Designing a minibinder for a Breoghania response regulator receiver domain

The surface this binder covers is an exposed β-strand and the helices on either side of it, in a response regulator receiver domain-containing protein from Breoghania. The strand offers backbone hydrogen bonds, while the helices present a mix of hydrophobic and charged side chains.

Target sequence: MLPKSREAMYQNRVMVVDDDEDDIYLMKKALARLQESARVNLDLTFVLSGSDALGEIDRGLQDNTLPDKIFLDLNMPGVNGLDVLHHCMVQEILDKVDVVVITTASDPDTRRAALASGARSVCVKPNSLQEMSELISRLLDVN

Starting binder, 80 residues: NYEWELVMVSLYTPTGSFDGLSEEELKEIEKEIEELIKKSEEEIKNVPLDDEPKFFEFKFEVGGRTFYLFVFWFLREKKQ

Predicted structure:
Amino acid sequence: MLPKSREAMYQNRVMVVDDDEDDIYLMKKALARLQESARVNLDLTFVLSGSDALGEIDRGLQDNTLPDKIFLDLNMPGVNGLDVLHHCMVQEILDKVDVVVITTASDPDTRRAALASGARSVCVKPNSLQEMSELISRLLDVN
Amino acid sequence: NYEWELVMVSLYTPTGSFDGLSEEELKEIEKEIEELIKKSEEEIKNVPLDDEPKFFEFKFEVGGRTFYLFVFWFLREKKQ
């Protein structure tokens, strides 16, 4: 049973970074379902590359519009997810931005590296809408 | 053909930041995480296979700070 004292902070800015359009589509559906069922409005940004993610993070830092939470795929060509996470760490924004790594890799060394680099959570990428919906509901409720 | 799969690990501290932790303390946190994940692996072996997620919560202290580690296991169909 999850403790009730971990009330969700109201997070309204969510960025999703993943180069796979099918995974983005699944995340869109899960987030839409959550918005409807939990009666919340999220400000969603979907980014298809690591380099575009760096640009969005830099813009958000300059404009004071950083996301509250980033769902981040690790396996992207060019600028990969660990590069994006490292950027967040060197910009010293990880106390304000929760980075949740969602990846197909279940490798313990990759999980440890991401957590040691400041990721709030490391998740194995779900392959169904039901599992994705459950994970994002939990992740957005963590306070 | 189902098995328990670790699907999420989350690390939380009520202070909201890791500021002021030494390299030695960060290594201790990593060691605690590894040990607690292994503990959940031992415990999940005795959980009956059903379709409900299994959630573990662990609490530990490093450098005078409290940390919570959450470990989620989902039942997944074995690949192939």

At the start, the binder's first strand pairs with the target through backbone hydrogen bonds to Arg120, Val122 and Val124. Its third strand meets the target helix bearing Glu131, Glu134 and Arg138. All structures and outcomes here are computed predictions, with no measured affinities behind them. Each mutant is made from and compared with the reference, meaning the best design so far.

1. What does arginine in place of Val7 do in the binder's first strand, where the valine's backbone hydrogen-bonds to target Val124? Result: The predicted effect is negative, and valine stays. The mutant cannot be placed reliably on the target, so its contacts are unknown. Valine favors strands, and a long, charged replacement may unsettle the pairing.

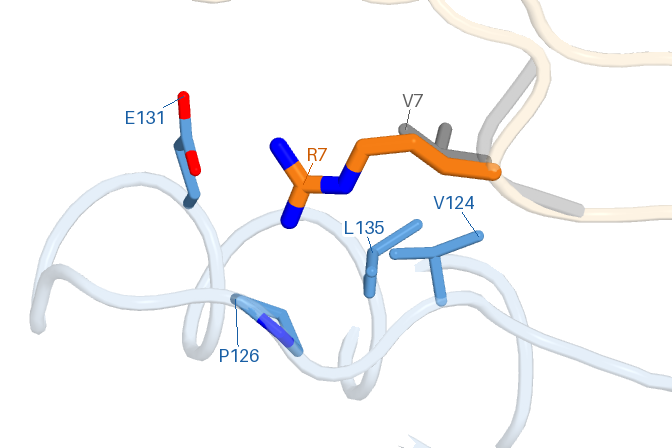
Arginine (orange) in place of Val7 (gray), laid onto the reference pose, with target Val124, Pro126, Glu131 and Leu135 in blue. Each close-up shows one of several predicted models, with close polar atoms joined by dashes; the text follows the consensus of the predictions, so the two can differ.

2. Farther along that strand, binder Leu11 hydrogen-bonds through its backbone to target Arg120. How does glutamine in place of Leu11 fare? Result: The edit has a negative predicted effect and is dropped. No dependable pose emerges. Since glutamine can make the same backbone bonds, the loss of leucine's hydrophobic side chain is a plausible cause.

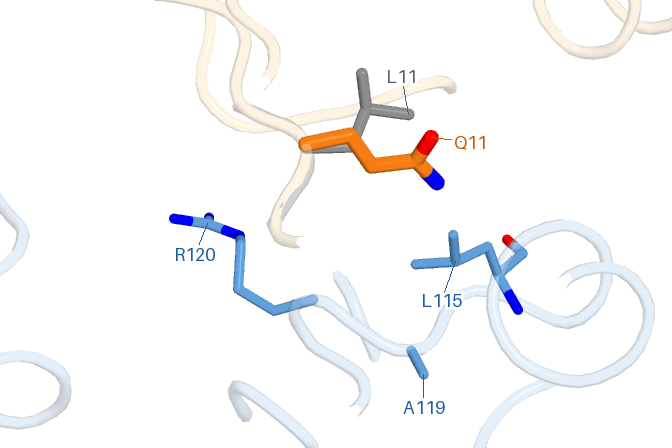
Glutamine in place of Leu11, laid onto the reference pose, with target Leu115, Ala119 and Arg120.

3. Leu26, in the binder's first helix, has no lasting contact with the target. What follows from lysine in place of Leu26? Result: The predicted effect is large and positive, and this mutant becomes the reference. Lys26 rests against target Met89. Binder Ile29 now meets target Ala116, Ile33 meets Arg112 and Met8 meets Ser121, while binder Phe72 leaves target Arg138. Lysine can pack with its hydrocarbon stem while keeping its charge in water, which may help the helix settle.

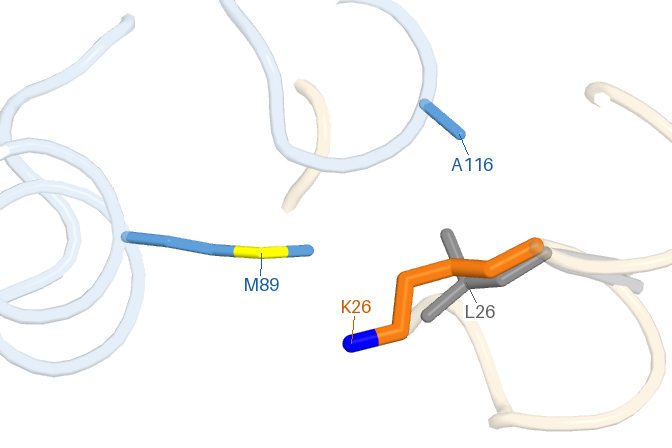
Lysine in place of Leu26, with the old binder laid onto the new pose beside target Met89 and Ala116.

4. With binder Lys26 lying against target Met89, what happens with methionine in place of Lys26? Result: Lysine stays, as the predicted effect is strongly negative. Met26 loses Met89 and only grazes target Ala116. Among other changes, binder Leu11 leaves target Leu115 and binder Phe72 returns to target Arg138. Both leucine and methionine trail lysine, suggesting that this site suits a long side chain with a charged tip.

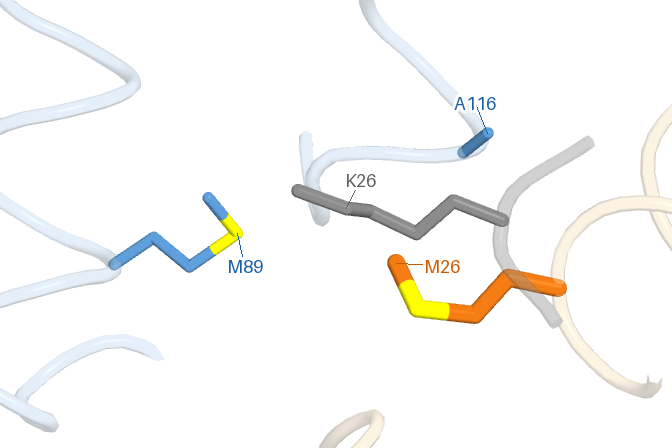
Methionine in place of Lys26, with target Met89 and Ala116.

5. Ile33, in the same binder helix, sits against target Arg112 and Leu115. What comes of valine in place of Ile33? Result: The predicted effect is about neutral, and the reference keeps isoleucine. The pose shifts, leaving Val33 just brushing Leu115. Binder Val9 and Leu11 also lose their packing there, but gains include a salt bridge from binder Glu34 to target Arg112 and packing of binder Ile37 against target Arg111. These changes may roughly cancel.

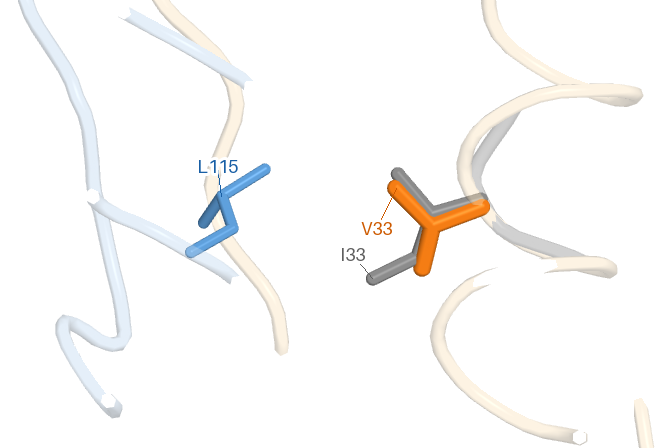
Valine in place of Ile33, with the old binder laid onto the new pose beside target Leu115.

6. Pro14 lies in a binder loop and makes no consistent target contact. How does tryptophan in place of Pro14 turn out? Result: A large negative effect is predicted, so proline remains. The complex is too uncertain for its contacts to be read. Proline may hold the loop in shape, or the bulky indole ring may not fit.

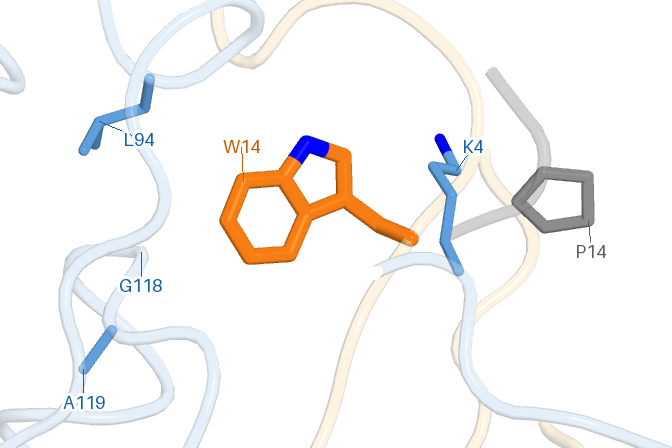
Tryptophan in place of Pro14, laid onto the reference pose, with target Lys4, Leu94, Gly118 and Ala119.

7. What does glutamate in place of Ile33 do where the binder helix meets target Arg112 and Leu115? Result: The predicted effect is strongly negative, and the edit is set aside. The binder adopts a different pose, in which Glu33 has no stable partner on the target. Any attraction to the arginine apparently fails to repay the loss of hydrophobic packing.

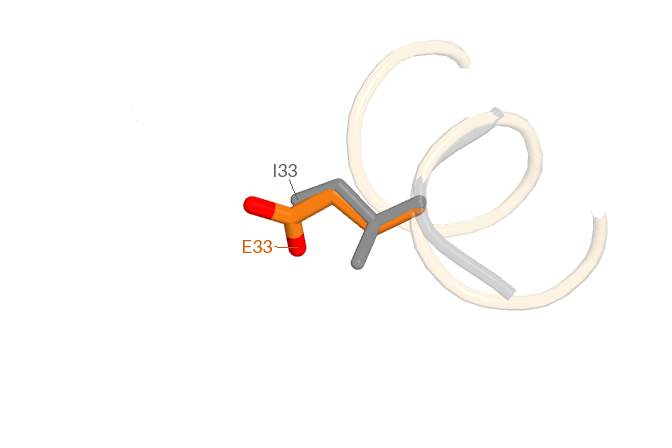
Glutamate in place of Ile33, with the old binder laid onto the new pose and no target residue close enough to draw.

8. In the reference, binder Leu11 touches target Leu115 as well as pairing with the backbone of Arg120. What about alanine in place of Leu11? Result: Its predicted effect is negative, and leucine is retained. The backbone bond survives, but the Leu115 contact goes and the pose shifts. Binder Phe18 leaves target Gly118, although binder Glu34 gains a salt bridge to target Arg111. Together with the glutamine mutant, this points to a need for hydrophobic bulk here.

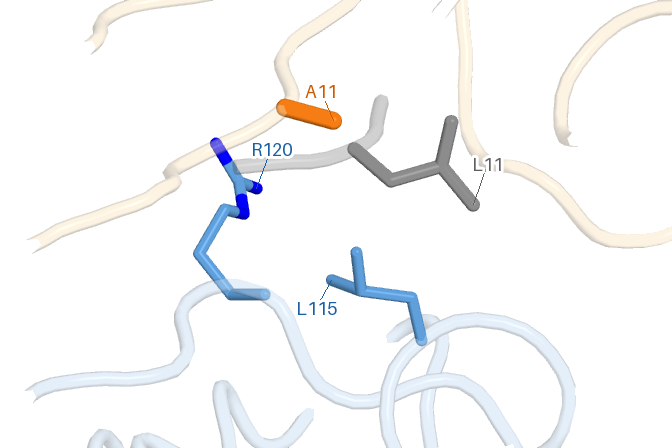
Alanine in place of Leu11, with target Leu115 and Arg120.

9. How does the binder respond to tryptophan in place of Ile33, the helix residue nestled against target Arg112 and Leu115? Result: The predicted effect is negative and large, leaving the reference unchanged. The binder sits differently, and Trp33 makes no sustained target contact. Hydrophobicity alone seems insufficient, and the broad ring is probably too big for this spot.

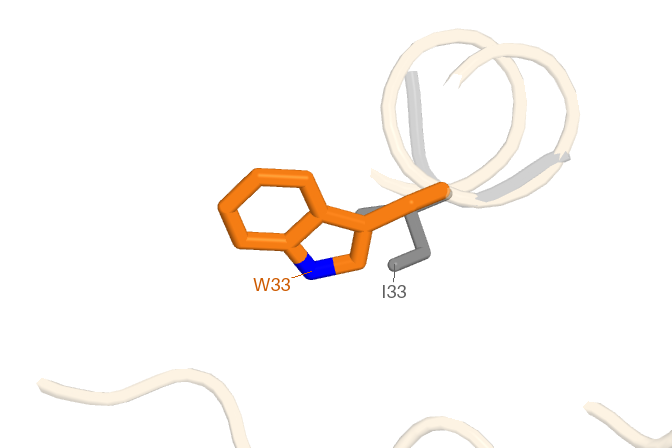
Tryptophan in place of Ile33, with the old binder laid onto the new pose and no target residue within drawing range.

10. And lysine in place of Ile33, at that same contact with target Arg112 and Leu115? Result: This edit has a strongly negative predicted effect, so isoleucine stays. The pose changes and Lys33 finds no regular partner. A positive charge beside Arg112 is likely unwelcome. Of the replacements tried, only valine holds level, which suggests a preference for compact, branched hydrophobic side chains.

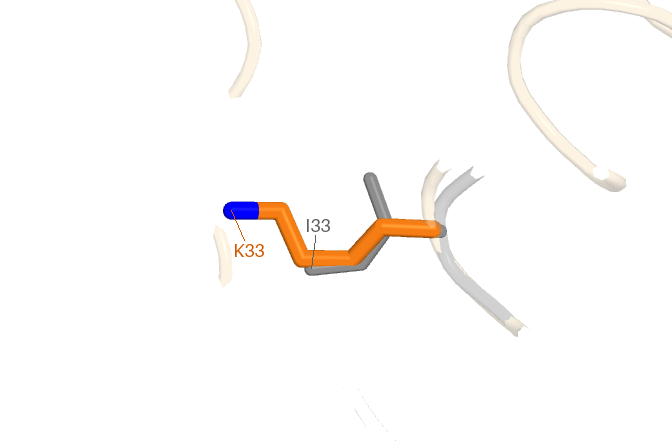
Lysine in place of Ile33, with the old binder laid onto the new pose and no target residue near enough to show.

11. Glu5, early in the binder's first strand, lightly touches target Val124. What does glutamine in place of Glu5 bring? Result: The predicted effect is positive, and the edit joins Lys26 in the reference. Gln5 itself has no persistent target contact. Elsewhere, binder Phe74 gains packing against target Glu134, while binder Arg76 leans on target Glu131 and forms a salt bridge with Glu134. Removing a negative charge may ease the approach to this acidic patch.

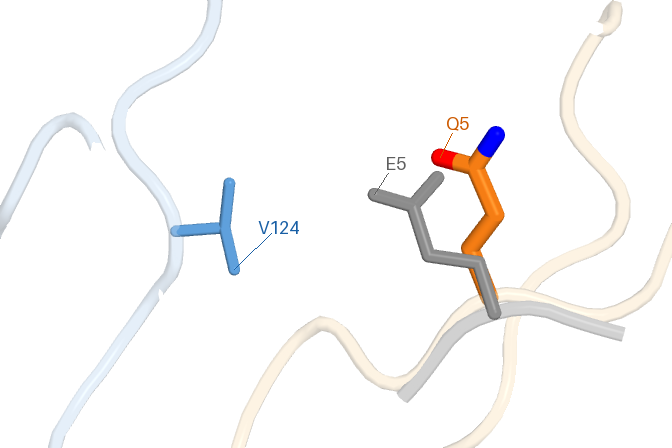
Glutamine in place of Glu5, with target Val124.

12. Phe72, in the binder's third strand, now lies against target Leu2. How does tyrosine in place of Phe72 compare? Result: Essentially no change is predicted, and phenylalanine is kept. Tyr72, with its added hydroxyl, does not hold a contact with the target, which implies that the Leu2 contact contributes little.

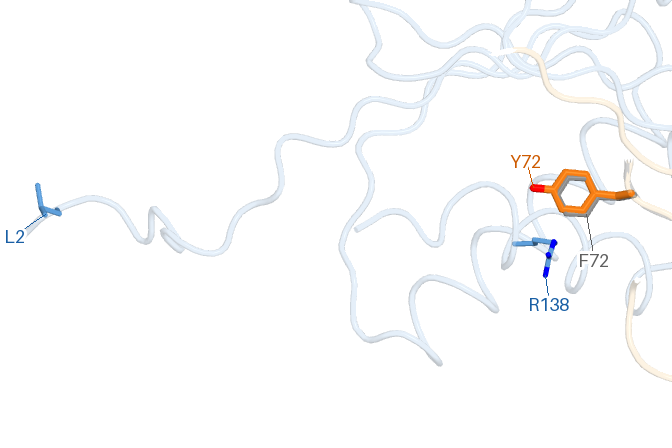
Tyrosine in place of Phe72, with target Leu2 and Arg138.

13. Glu30, in the binder's first helix, packs against target Arg112 and Ala116. What is the effect of tyrosine in place of Glu30? Result: The predicted effect is negative, so glutamate remains. Tyr30 keeps Arg112 but loses Ala116. Binder Ile37 reaches target Arg111, while binder Val9 and Leu11 leave target Leu115 and binder Met8 leaves target Ser121. The ring may disturb how helix and strand fit the surface together, and glutamate's charge may better suit the arginine.

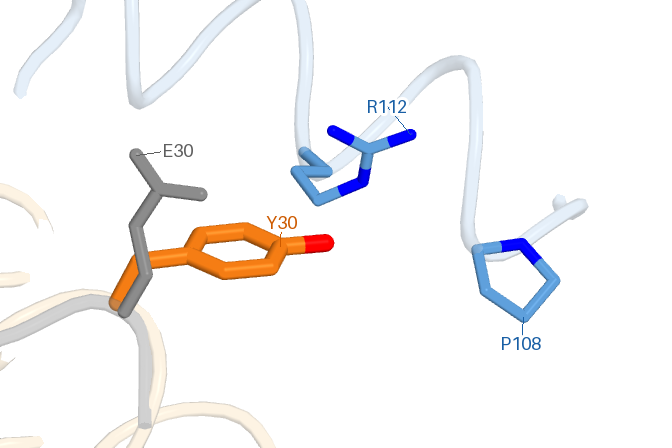
Tyrosine in place of Glu30, with the old binder laid onto the new pose beside target Pro108 and Arg112.

14. Binder Gly16 sits in a loop that skims target Leu94 and Asp95. What happens with tryptophan in place of Gly16? Result: The mutant is discarded, with a large negative predicted effect. Trp16 establishes no contact of its own, and binder Phe18 loses its packing against target Ala116. Glycine permits backbone angles that other residues resist, and the loop may rely on that freedom.

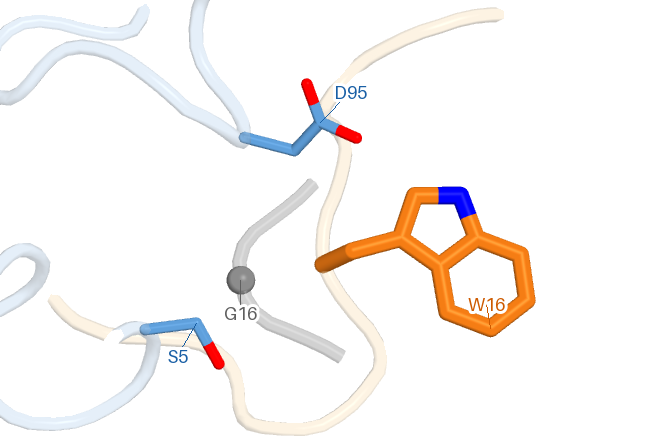
Tryptophan in place of Gly16, with target Ser5 and Asp95.

15. In another binder loop, Pro53 rests on target Arg138. How does lysine in place of Pro53 fare? Result: A negative effect is predicted, and proline stays. Lys53 puts its positive charge near that of Arg138, and binder Arg76 loses both its packing against target Glu131 and its salt bridge to Glu134. Repulsion probably loosens this side of the interface.

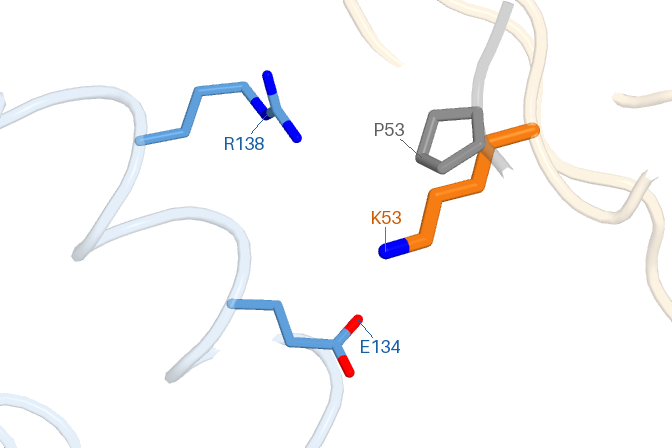
Lysine in place of Pro53, with target Glu134 and Arg138.

16. Binder Ser17, a loop residue, makes glancing contact with target Asp95. What follows from histidine in place of Ser17? Result: The predicted effect is strongly negative, and serine is retained. His17 packs against Asp95 and the backbone of binder Leu11 gains a hydrogen bond to target Arg120, while binder Phe74 leaves target Glu134. These contacts do not readily explain so large a loss, though the loop may need a small residue.

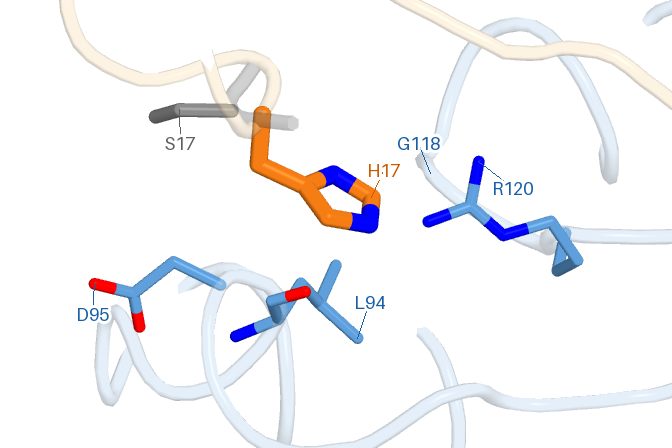
Histidine in place of Ser17, with target Leu94, Asp95, Gly118 and Arg120.

17. Leu75 lies between Phe74 and Arg76 in the binder's third strand, without a regular target contact. What does proline in place of Leu75 do? Result: The predicted effect is positive, and the edit is carried forward. Pro75 does not engage the target either, so contacts leave the gain unexplained. Proline might restrain the backbone in a shape that suits its neighbors.

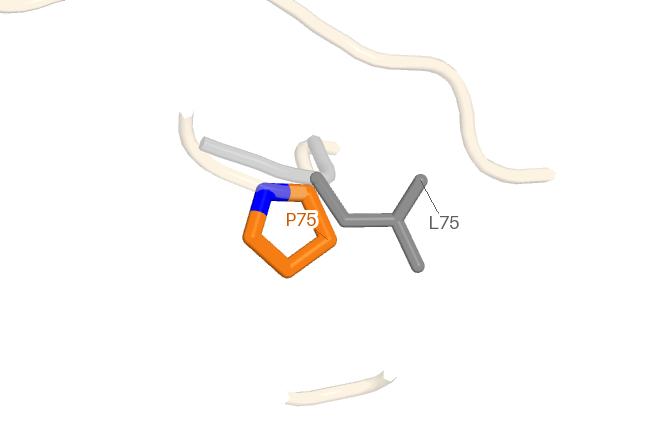
Proline in place of Leu75, with no target residue close enough to draw.

The best design overall has glutamine in place of Glu5, lysine in place of Leu26 and proline in place of Leu75. Its predicted binding ranks far above that of the start, and its interface is modelled with confidence.

Final binder: NYEWQLVMVSLYTPTGSFDGLSEEEKKEIEKEIEELIKKSEEEIKNVPLDDEPKFFEFKFEVGGRTFYLFVFWFPREKKQ

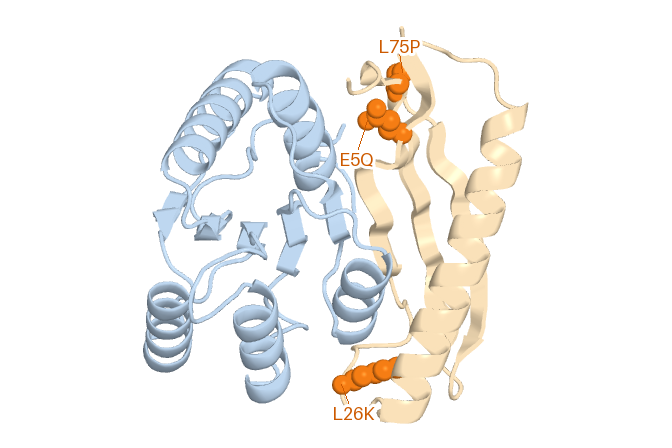
The whole final complex, with the target pale blue, the binder pale orange and the side chains that differ from the start as orange spheres.

For this target, the predictions favor a binder strand that pairs through Val7, Val9 and Leu11 with the backbone of target Val124, Val122 and Arg120. Hydrophobic side chains support that pairing, with binder Met8 against target Cys123 and Leu139, and binder Val9 and Leu11 against target Leu115. Binder Ser10 adds a hydrogen bond to target Ser121.

On one flank, the favored binder helix has lysine at 26 reaching target Met89, glutamate at 30 beside target Arg112 and Ala116, and isoleucine or valine at 33 near target Leu115. On the other, binder Pro53 and Phe74 cover target Arg138, while binder Arg76 forms salt bridges with target Glu131 and Glu134. Glutamine at binder position 5 and proline at 75 appear to help indirectly.

The predictions argue against arginine at binder position 7, a small or polar residue at 11, leucine or methionine at 26, tyrosine at 30, charge or great bulk at 33, and a positive charge facing target Arg138. In the binder loop, they favor keeping Pro14, Gly16 and Ser17 over introducing aromatic rings.